Mutating an antibody Fv against a bacterial DUF3846 protein

The starting design was an antibody Fv whose heavy and light chains both reached the target, a bacterial DUF3846 domain-containing protein. All structures and changes in binding described here were predicted by computation, and none was measured.

Target sequence: MTATTAGYRALLVPAALDQPIRDIVIADNGDDGLADLRRHINCNYIEHVTGPRCSLWVDEEGAISAPPRPSNPRIDRLLHRTDGWSIRGNVVITGRTTADGETGSLPAEDAARLMQELAR

Starting design: VH: QVQLQQSGAELVKPGASVKLSCTPSGFDFTEVYIQWVKQRPEQGLEWIGRINLESGVAKYDPKFQGKATITADTSSNTAYLQLSSLTSEDTAVYYCASPDEDDSTYDAFAYWGQGTTVTVSS VL: DIEMTQSPSSLGVSVGEKVTMSCKSSQNLYSKIFEASLLAWYQQKPGQSPKLLIYWADTRHSGVPDRFTGTGSGTDFTLTISSVKAEDLAVYYCQQYLIYTLTFGAGTKLELK

Here is the predicted structure of the unmutated complex.
């Protein structure tokens, strides 16, 4: 066996501005973890974009559903927003995702920086 | 060894449709995103759209809405690009491409297929 | 859409010369979330598929010779070839991948004199 990877820490960034940005734990890199991601984002399909230090997990259908889900102003401010292509719904920010599909904890210093940038 | 194998060249008449395929192999991971890119003769590169092979969710450049339909067959691990109502403007080489998740290239296109030439003859 | 402008459109060089080419985007490509500019450079030799050279504006893809260097951040980017080889004759494209729609520059064609 390869054991299931232990849970990993992430930031939940709600689209609703009256909901706080929160530290969360995703159960694992298996089915329970995928279920956690889908539940926090409230979506059927997820996609991710991985940067040098972190990955952004989003509703894959958020911008193309009918009607589109609400925009995420915290994320849009920091990435760029365009009509029809802005990130919609809640977003989860984790540590990097490797080629094997392994996602790590968001390091504490990155979480602190992102919390500050996203709250502005 | 990662490869994106594309279907062979197509010679088609105006008004017809064509369906091109792209089959990845040698990937160690389950999430594969296939991008489609158009290159007309002696011209640059245009992004058409992409599909997530796992979910089947496709996204498009708006100017290709109605022209291009991107689909996937999860059982054969193959992405398809269908082009409809063909005109001479659709004569091009069509590439599929994929990000490389293991080196954090993200949406940069680390792997490219060999290209499929579509010629729309009048 | 983010417009990507490359210059010059073509460039004549001799083997061994240092070459620079420019790519400018109509919008800032730097992401504070990723702390990186989401810009890639591709090489396309005649009759071949494009090949990824640089991502994150300055990071060489695996297997790319160190004579290829990407620099810049934000809106202004440069690809440098420190000592051109005959095999470097190609069209070079920049591409932003910060937001959909993904867009490419028109290319810079590198030719031998």
């Amino acid at each position: 066996m390869t054991a299931t990877t232990a849970g990993y820490r992430a930031l939940l960034v709600p689209a609703a501005l009256d909901q706080p940005i929160r530290d969360i734990v995703i159960a694992d890199n298996g089915d329970d973890g995928l279920a956690d991601l889908r539940r926090h984002i409230n979506c059927n399909y997820i996609e991710h974009v991985t940067g040098p230090r972190c990955s952004l997990w989003v509703d894959e259908e958020g911008a193309i559903s009918a009607p589109p889900r609400p925009s995420n102003p915290r994320i849009d401010r920091l990435l760029h927003r365009t009509d029809g292509w802005s990130i919609r719904g809640n977003v989860v920010i984790t540590g990097r995702t490797t080629a094997d599909g392994e996602t790590g904890s968001l390091p504490a210093e990155d979480a602190a920086r992102l919390m500050q940038e996203l709250a502005r | 060894q990662v490869q994106l194998q594309q279907s062979g060249a197509e010679l088609v008449k105006p008004g017809a449709s064509v369906k091109l395929s792209c089959t990845p192999s040698g990937f160690d991971f389950t999430e594969v995103y296939i991008q489609w890119v158009k290159q007309r003769p002696e011209q640059g590169l245009e992004w058409i759209g992409r599909i997530n092979l796992e979910s089947g969710v496709a996204k498009y450049d708006p100017k290709f809405q109605g022209k291009a339909t991107i689909t996937a067959d999860t059982s054969s691990n193959t992405a398809y690009l269908q082009l409809s109502s063909l005109t001479s403007e659709d004569t091009a080489v069509y590439y599929c491409a994929s990000p490389d998740e293991d080196d954090s290239t993200y949406d940069a296109f680390a792997y490219w297929g060999q290209g499929t030439t579509v010629t729309v003859s009048s | 859409d983010i417009e990507m402008t490359q210059s010059p459109s073509s460039l004549g060089v001799s083997v061994g010369e240092k070459v620079t080419m420019s790519c400018k985007s109509s919008q800032n490509l730097y992401s504070k979330i990723f702390e990186a500019s989401l810009l890639a450079w591709y090489q396309q030799k005649p009759g071949q598929s494009p090949k990824l050279l640089i991502y994150w504006a300055d990071t060489r893809h695996s297997g790319v010779p160190d004579r290829f260097t990407g620099t810049g951040s934000g809106t202004d980017f440069t690809l440098t070839i420190s000592s051109v080889k005959a095999e470097d004759l190609a069209v070079y494209y920049c591409q932003q991948y910060l937001i959909y729609t993904l867009t490419f520059g028109a290319g810079t064609k590198l030719e031998l004199k």

Numbering runs sequentially along each chain and follows no antibody scheme. Binder residues are labelled heavy or light, and all others belong to the target.

CDR-H2 faced an acidic patch, where heavy R50 and K59 formed salt bridges with target E47, and heavy R50, N52 and S55 converged on E60. CDR-L1 covered a hydrophobic patch, with light I33 against target L56, L78, L79 and L114, and light F34 along V49, T50, G51, C54 and L56. Light W56 rested on target G51 and P52, light Y100 on W85, and heavy Y106 of CDR-H3 on T50. Each step mutated the best design so far, called the parent sequence.

Step 1. The predicted effect of light I33H on affinity was strongly detrimental. The isoleucine had sat among the target's leucines while its backbone hydrogen-bonded to R113, and with histidine the complex could not be modelled reliably. A flat, polar imidazole is probably a poor substitute for a branched hydrocarbon in such greasy surroundings. The parent sequence stood.

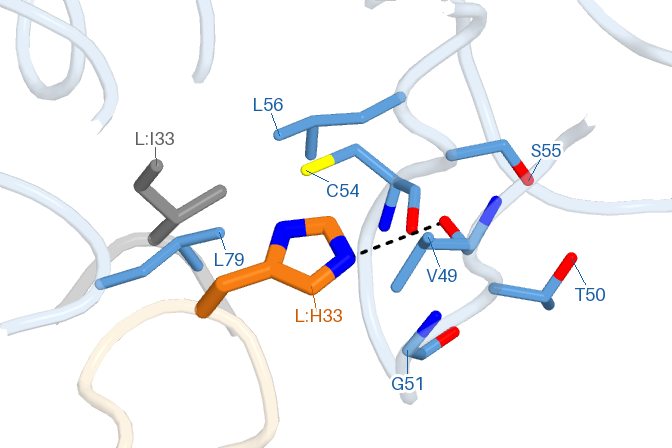
Light I33H near target V49, C54, L56 and L79, with the old side chain gray, the new one orange and target residues blue. Throughout, dashed lines are the polar contacts of just the one model drawn; the text counts only contacts that most of the models share.

Step 2. With heavy E31N and heavy D102Y, computed affinity for the target was roughly maintained. Heavy E31 had only grazed target H48, and the asparagine found no lasting partner. Heavy D102 had brushed A99, whereas the tyrosine lay across A99, D100 and G101, and heavy Y33 gained a hydrogen bond to E60. The added contact brought no net predicted benefit, and neither mutation was kept.

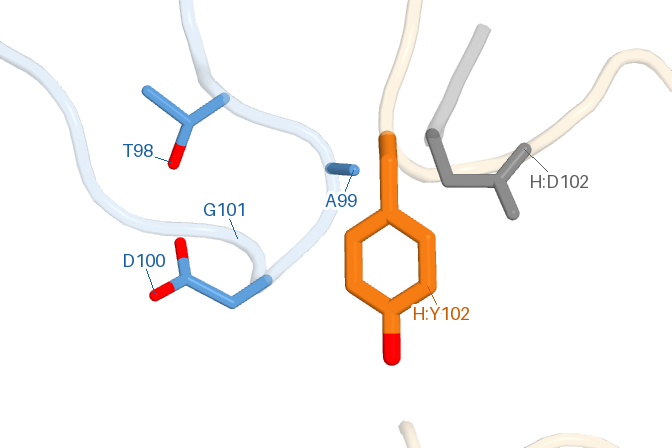
Heavy D102Y beside target T98, A99, D100 and G101.

Step 3. The light F34Y variant was predicted to bind the target worse. The tyrosine still met target V49, G51 and L56 but no longer T50 or C54, and neighbouring light I33 lost its backbone hydrogen bond to R113. I suspect the hydroxyl, with no evident partner in this largely nonpolar site, unsettled the tip of CDR-L1. The phenylalanine stayed.

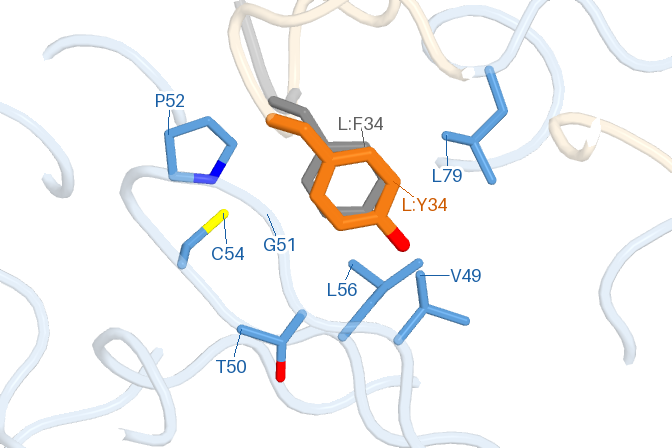
Light F34Y among target V49, T50, G51, P52, C54, L56 and L79.

Step 4. For heavy F29W with heavy R50L, modelled affinity was lower than that of the parent sequence. Heavy F29 had leaned on target A99 and heavy R50 had formed salt bridges with E47 and E60, but neither replacement engaged the target consistently. A new salt bridge from heavy D107 to R81 did not make up the difference. Removing a positive charge from the acidic patch is the likelier cause, though the mutations were not tested apart. Both were dropped.

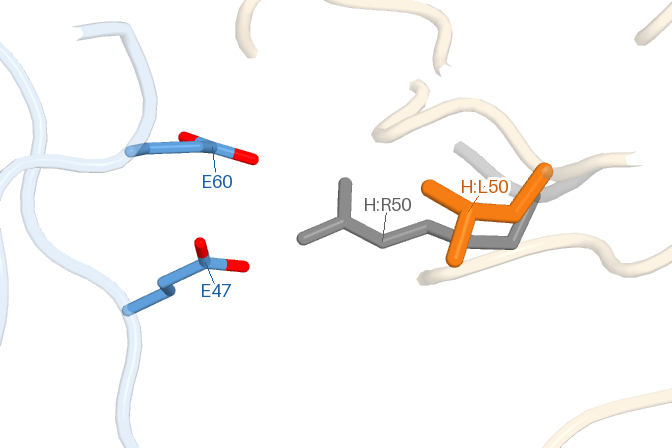
Heavy R50L with target E47 and E60.

Step 5. Heavy N52H together with light W56N had a severely detrimental effect on predicted affinity. Heavy N52 had hydrogen-bonded to target E60, and light W56 had covered G51 and P52, but the variant settled into no dependable binding mode. Histidine may fit poorly beside the glutamate, and asparagine offers proline little of the surface that an indole does. Either or both could be responsible, and the parent sequence was unchanged.

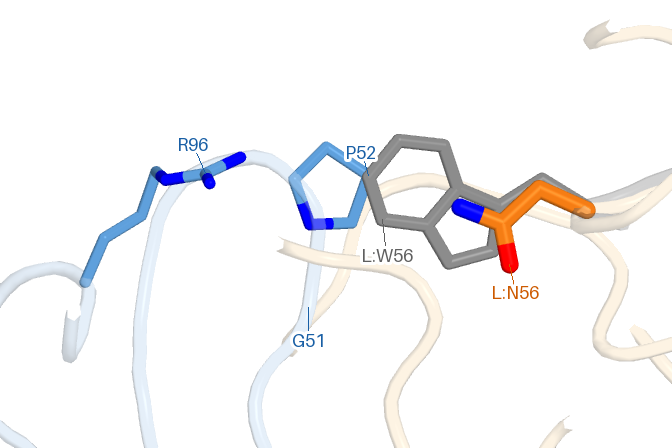
Light W56N near target G51, P52 and R96, with the variant laid onto the earlier design's pose.

Step 6. With heavy E54R and heavy Y106N, predicted affinity for the target increased. Heavy position 54 made no persistent contact as either residue. The asparagine only skimmed target T50, where the tyrosine had rested, and light F34 also lost touch with T50, but heavy D107 gained a hydrogen bond to its backbone. The smaller side chain may have let CDR-H3 reach that backbone, and the charge reversal may have suited the acidic patch from a distance. The credit cannot be divided, and both mutations entered the parent sequence.

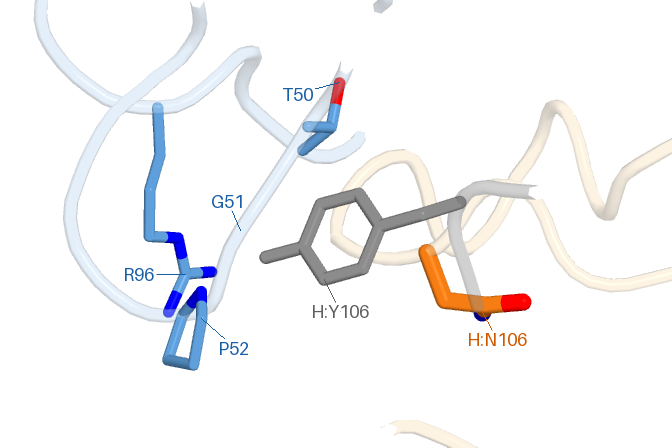
Heavy Y106N beside target T50, G51, P52 and R96.

Step 7. The heavy D28T variant was expected to bind the target about as well. The aspartate had made only glancing contact with target D100, and the threonine had no regular partner. Removing one acid from beside another might seem helpful, but this position was probably too peripheral to matter. The mutation was not retained.

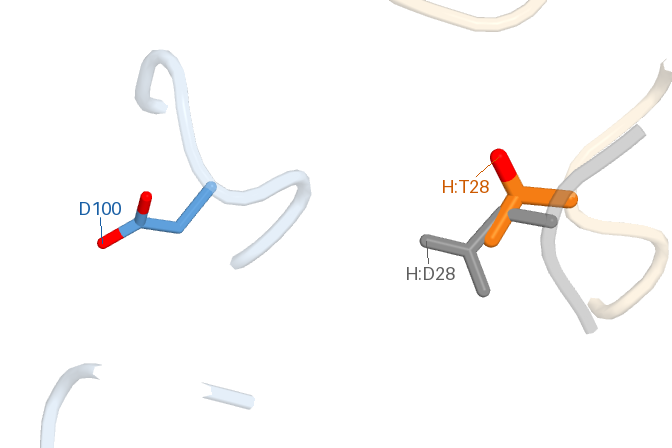
Heavy D28T and target D100.

Step 8. For heavy D102E with light F34Y, computed affinity was far lower than that of the parent sequence. Heavy D102 had been in marginal contact with target A99, while light F34 had nestled against V49, G51, C54 and L56. No trustworthy complex emerged for the variant. Light F34Y had already been unfavorable alone, so it probably contributed, but the larger loss could reflect the longer acid or the changed background. Both were discarded.

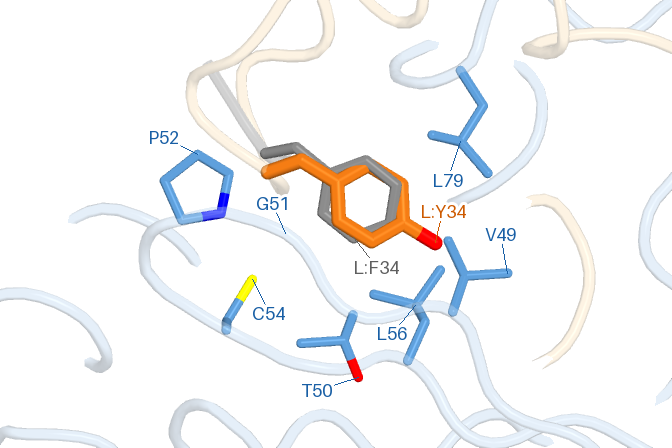
Light F34Y with target V49, T50, G51, P52, C54, L56 and L79.

Step 9. The expected effect of heavy N52E on affinity was strongly detrimental. The asparagine's hydrogen bond to target E60 gave way to a carboxylate facing another carboxylate, so repulsion is the natural explanation. Light F34 regained its contact with T50, to no avail. Taken with the less clear-cut histidine result in step 5, this suggests that the site prefers a compact hydrogen-bond donor. The asparagine remained.

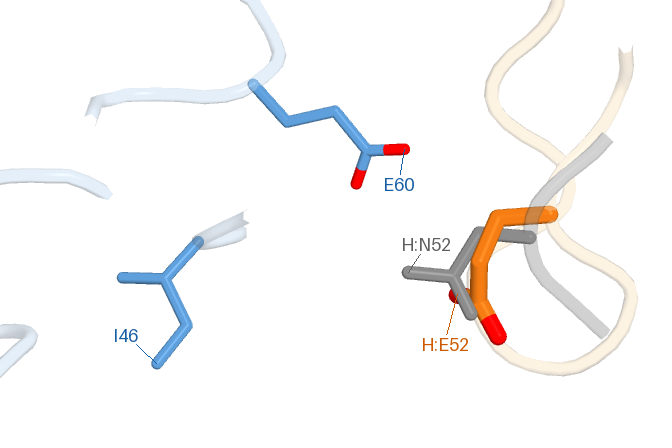
Heavy N52E near target I46 and E60.

Step 10. With light A36W and light W56Y, modelled affinity for the target decreased. The new residues touched the same partners as the old, target P52 for light position 36 and both G51 and P52 for light position 56, so their own contacts do not explain the loss. Nearby, heavy N106 moved against T50 and heavy D107 lost its hydrogen bond to that backbone, perhaps because the rearranged bulk disturbed CDR-H3. Neither mutation went forward.

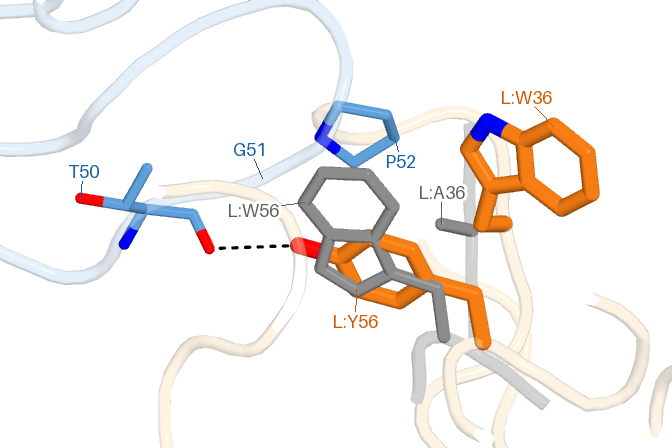
Light W56Y and light A36W around target T50, G51 and P52.

Step 11. The heavy S55R variant was predicted to bind the target worse. The serine had fitted against target Y45 and hydrogen-bonded to E60, whereas the arginine merely brushed E60, and heavy V57 lost its contact with E61. A positive charge looks attractive beside these glutamates, but the long side chain apparently could not reproduce the close fit of a short hydroxyl. The serine was kept.

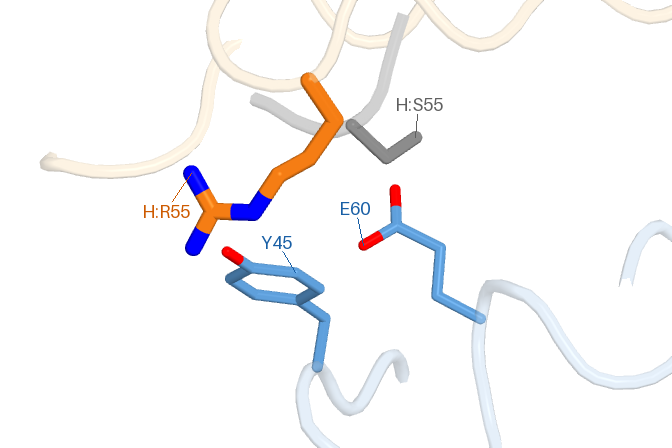
Heavy S55R beside target Y45 and E60, with the old binder laid onto the new pose.

Step 12. For light I99T, computed affinity was higher than that of the parent sequence. The isoleucine had by now come to lie against target W85, and the threonine met D83 instead, where a small polar residue is plausibly more comfortable. Further off, heavy N106 took over from heavy D107 in hydrogen-bonding to T50, and light F34 touched T50 again. Heavy R50 lost its salt bridge to E60, and light N28 its contact with H80. The predicted gain may therefore reflect a general reseating of the Fv. The mutation joined the parent sequence.

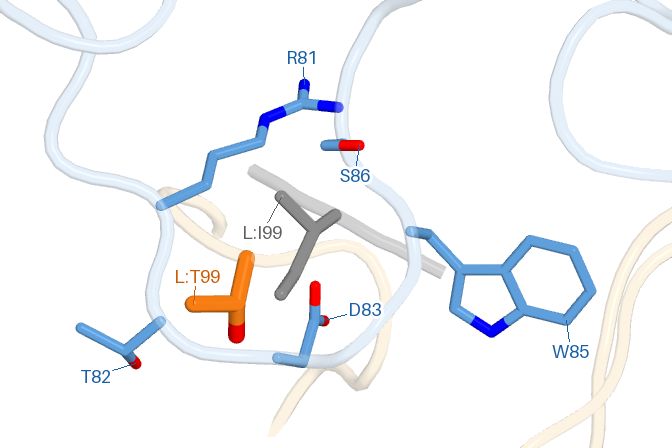
Light I99T near target R81, T82, D83, W85 and S86.

Step 13. The predicted effect of heavy E101L on affinity was beneficial. The glutamate had grazed target H48, T50 and T97, and the leucine just reached T50 and T97, so direct packing explains little. Heavy S104 gained a hydrogen bond to the backbone of G51, while light Q27 lost one to T82. Removing a charge with no salt-bridge partner on the target may have let CDR-H3 settle more favorably. This variant became the parent sequence.

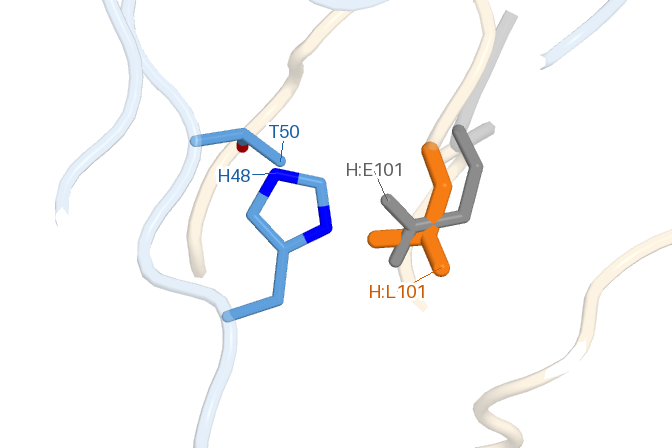
Heavy E101L with target H48 and T50.

Step 14. With heavy S104D and light L98Y, expected affinity for the target decreased sharply. The aspartate exchanged the serine's hydrogen bond to target G51 for contact with T50 and a salt bridge to R96. The tyrosine hydrogen-bonded to the backbone of L79 and, through its own backbone, to R81, in a region the leucine had hardly reached. However, heavy Y33, D102 and N106 lost hydrogen bonds to H48, R96 and T50, respectively. That network was probably worth more than the new contacts, though neither mutation can be singled out. Both were rejected.

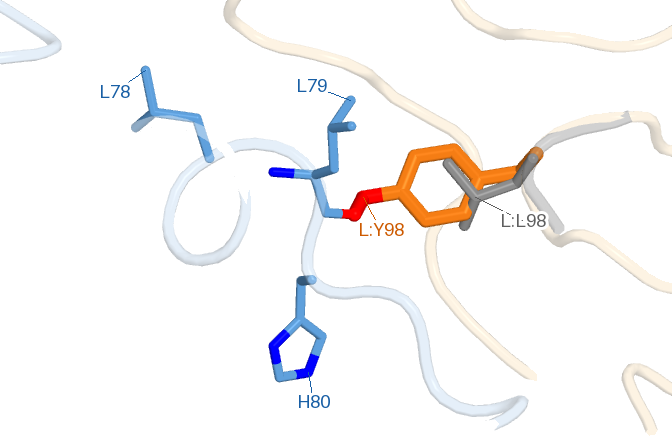
Light L98Y beside target L78, L79 and H80.

The best design was the product of step 13, carrying heavy E54R, E101L and Y106N and light I99T. Its interface was modelled with confidence, and its predicted binding was far better than at the start.

Final design: VH: QVQLQQSGAELVKPGASVKLSCTPSGFDFTEVYIQWVKQRPEQGLEWIGRINLRSGVAKYDPKFQGKATITADTSSNTAYLQLSSLTSEDTAVYYCASPDLDDSTNDAFAYWGQGTTVTVSS VL: DIEMTQSPSSLGVSVGEKVTMSCKSSQNLYSKIFEASLLAWYQQKPGQSPKLLIYWADTRHSGVPDRFTGTGSGTDFTLTISSVKAEDLAVYYCQQYLTYTLTFGAGTKLELK

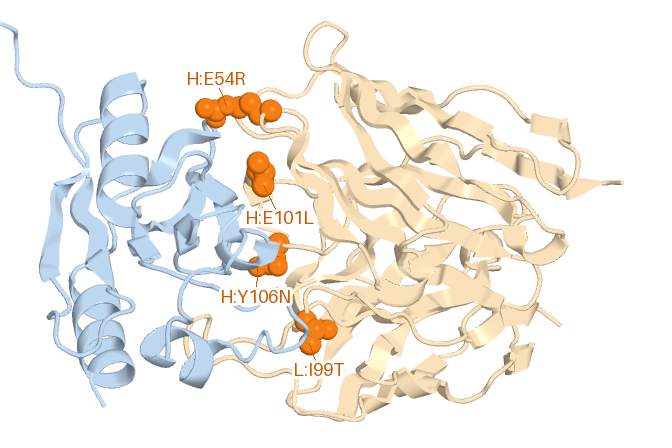
The whole final complex, with the target pale blue, the binder pale orange and side chains that differ from the start as orange spheres.

For this target, the predictions favor nonpolar side chains, isoleucine at light 33 and phenylalanine at light 34, on the patch around target L56 and L79, with light W56 over G51 and P52. At target E47 and E60, they favor the positive charges of heavy R50 and K59 alongside the compact donors heavy N52 and S55. Between these patches, they favor a CDR-H3 with leucine at heavy 101 and small, neutral polar residues at heavy 104 and 106 that hydrogen-bond to the backbone of target G51 and T50. Threonine is preferred to isoleucine at light 99. The things to avoid are polar groups at light 33 and 34, an acid at heavy 52, a long side chain at heavy 55, and new contacts that cost the existing backbone hydrogen bonds.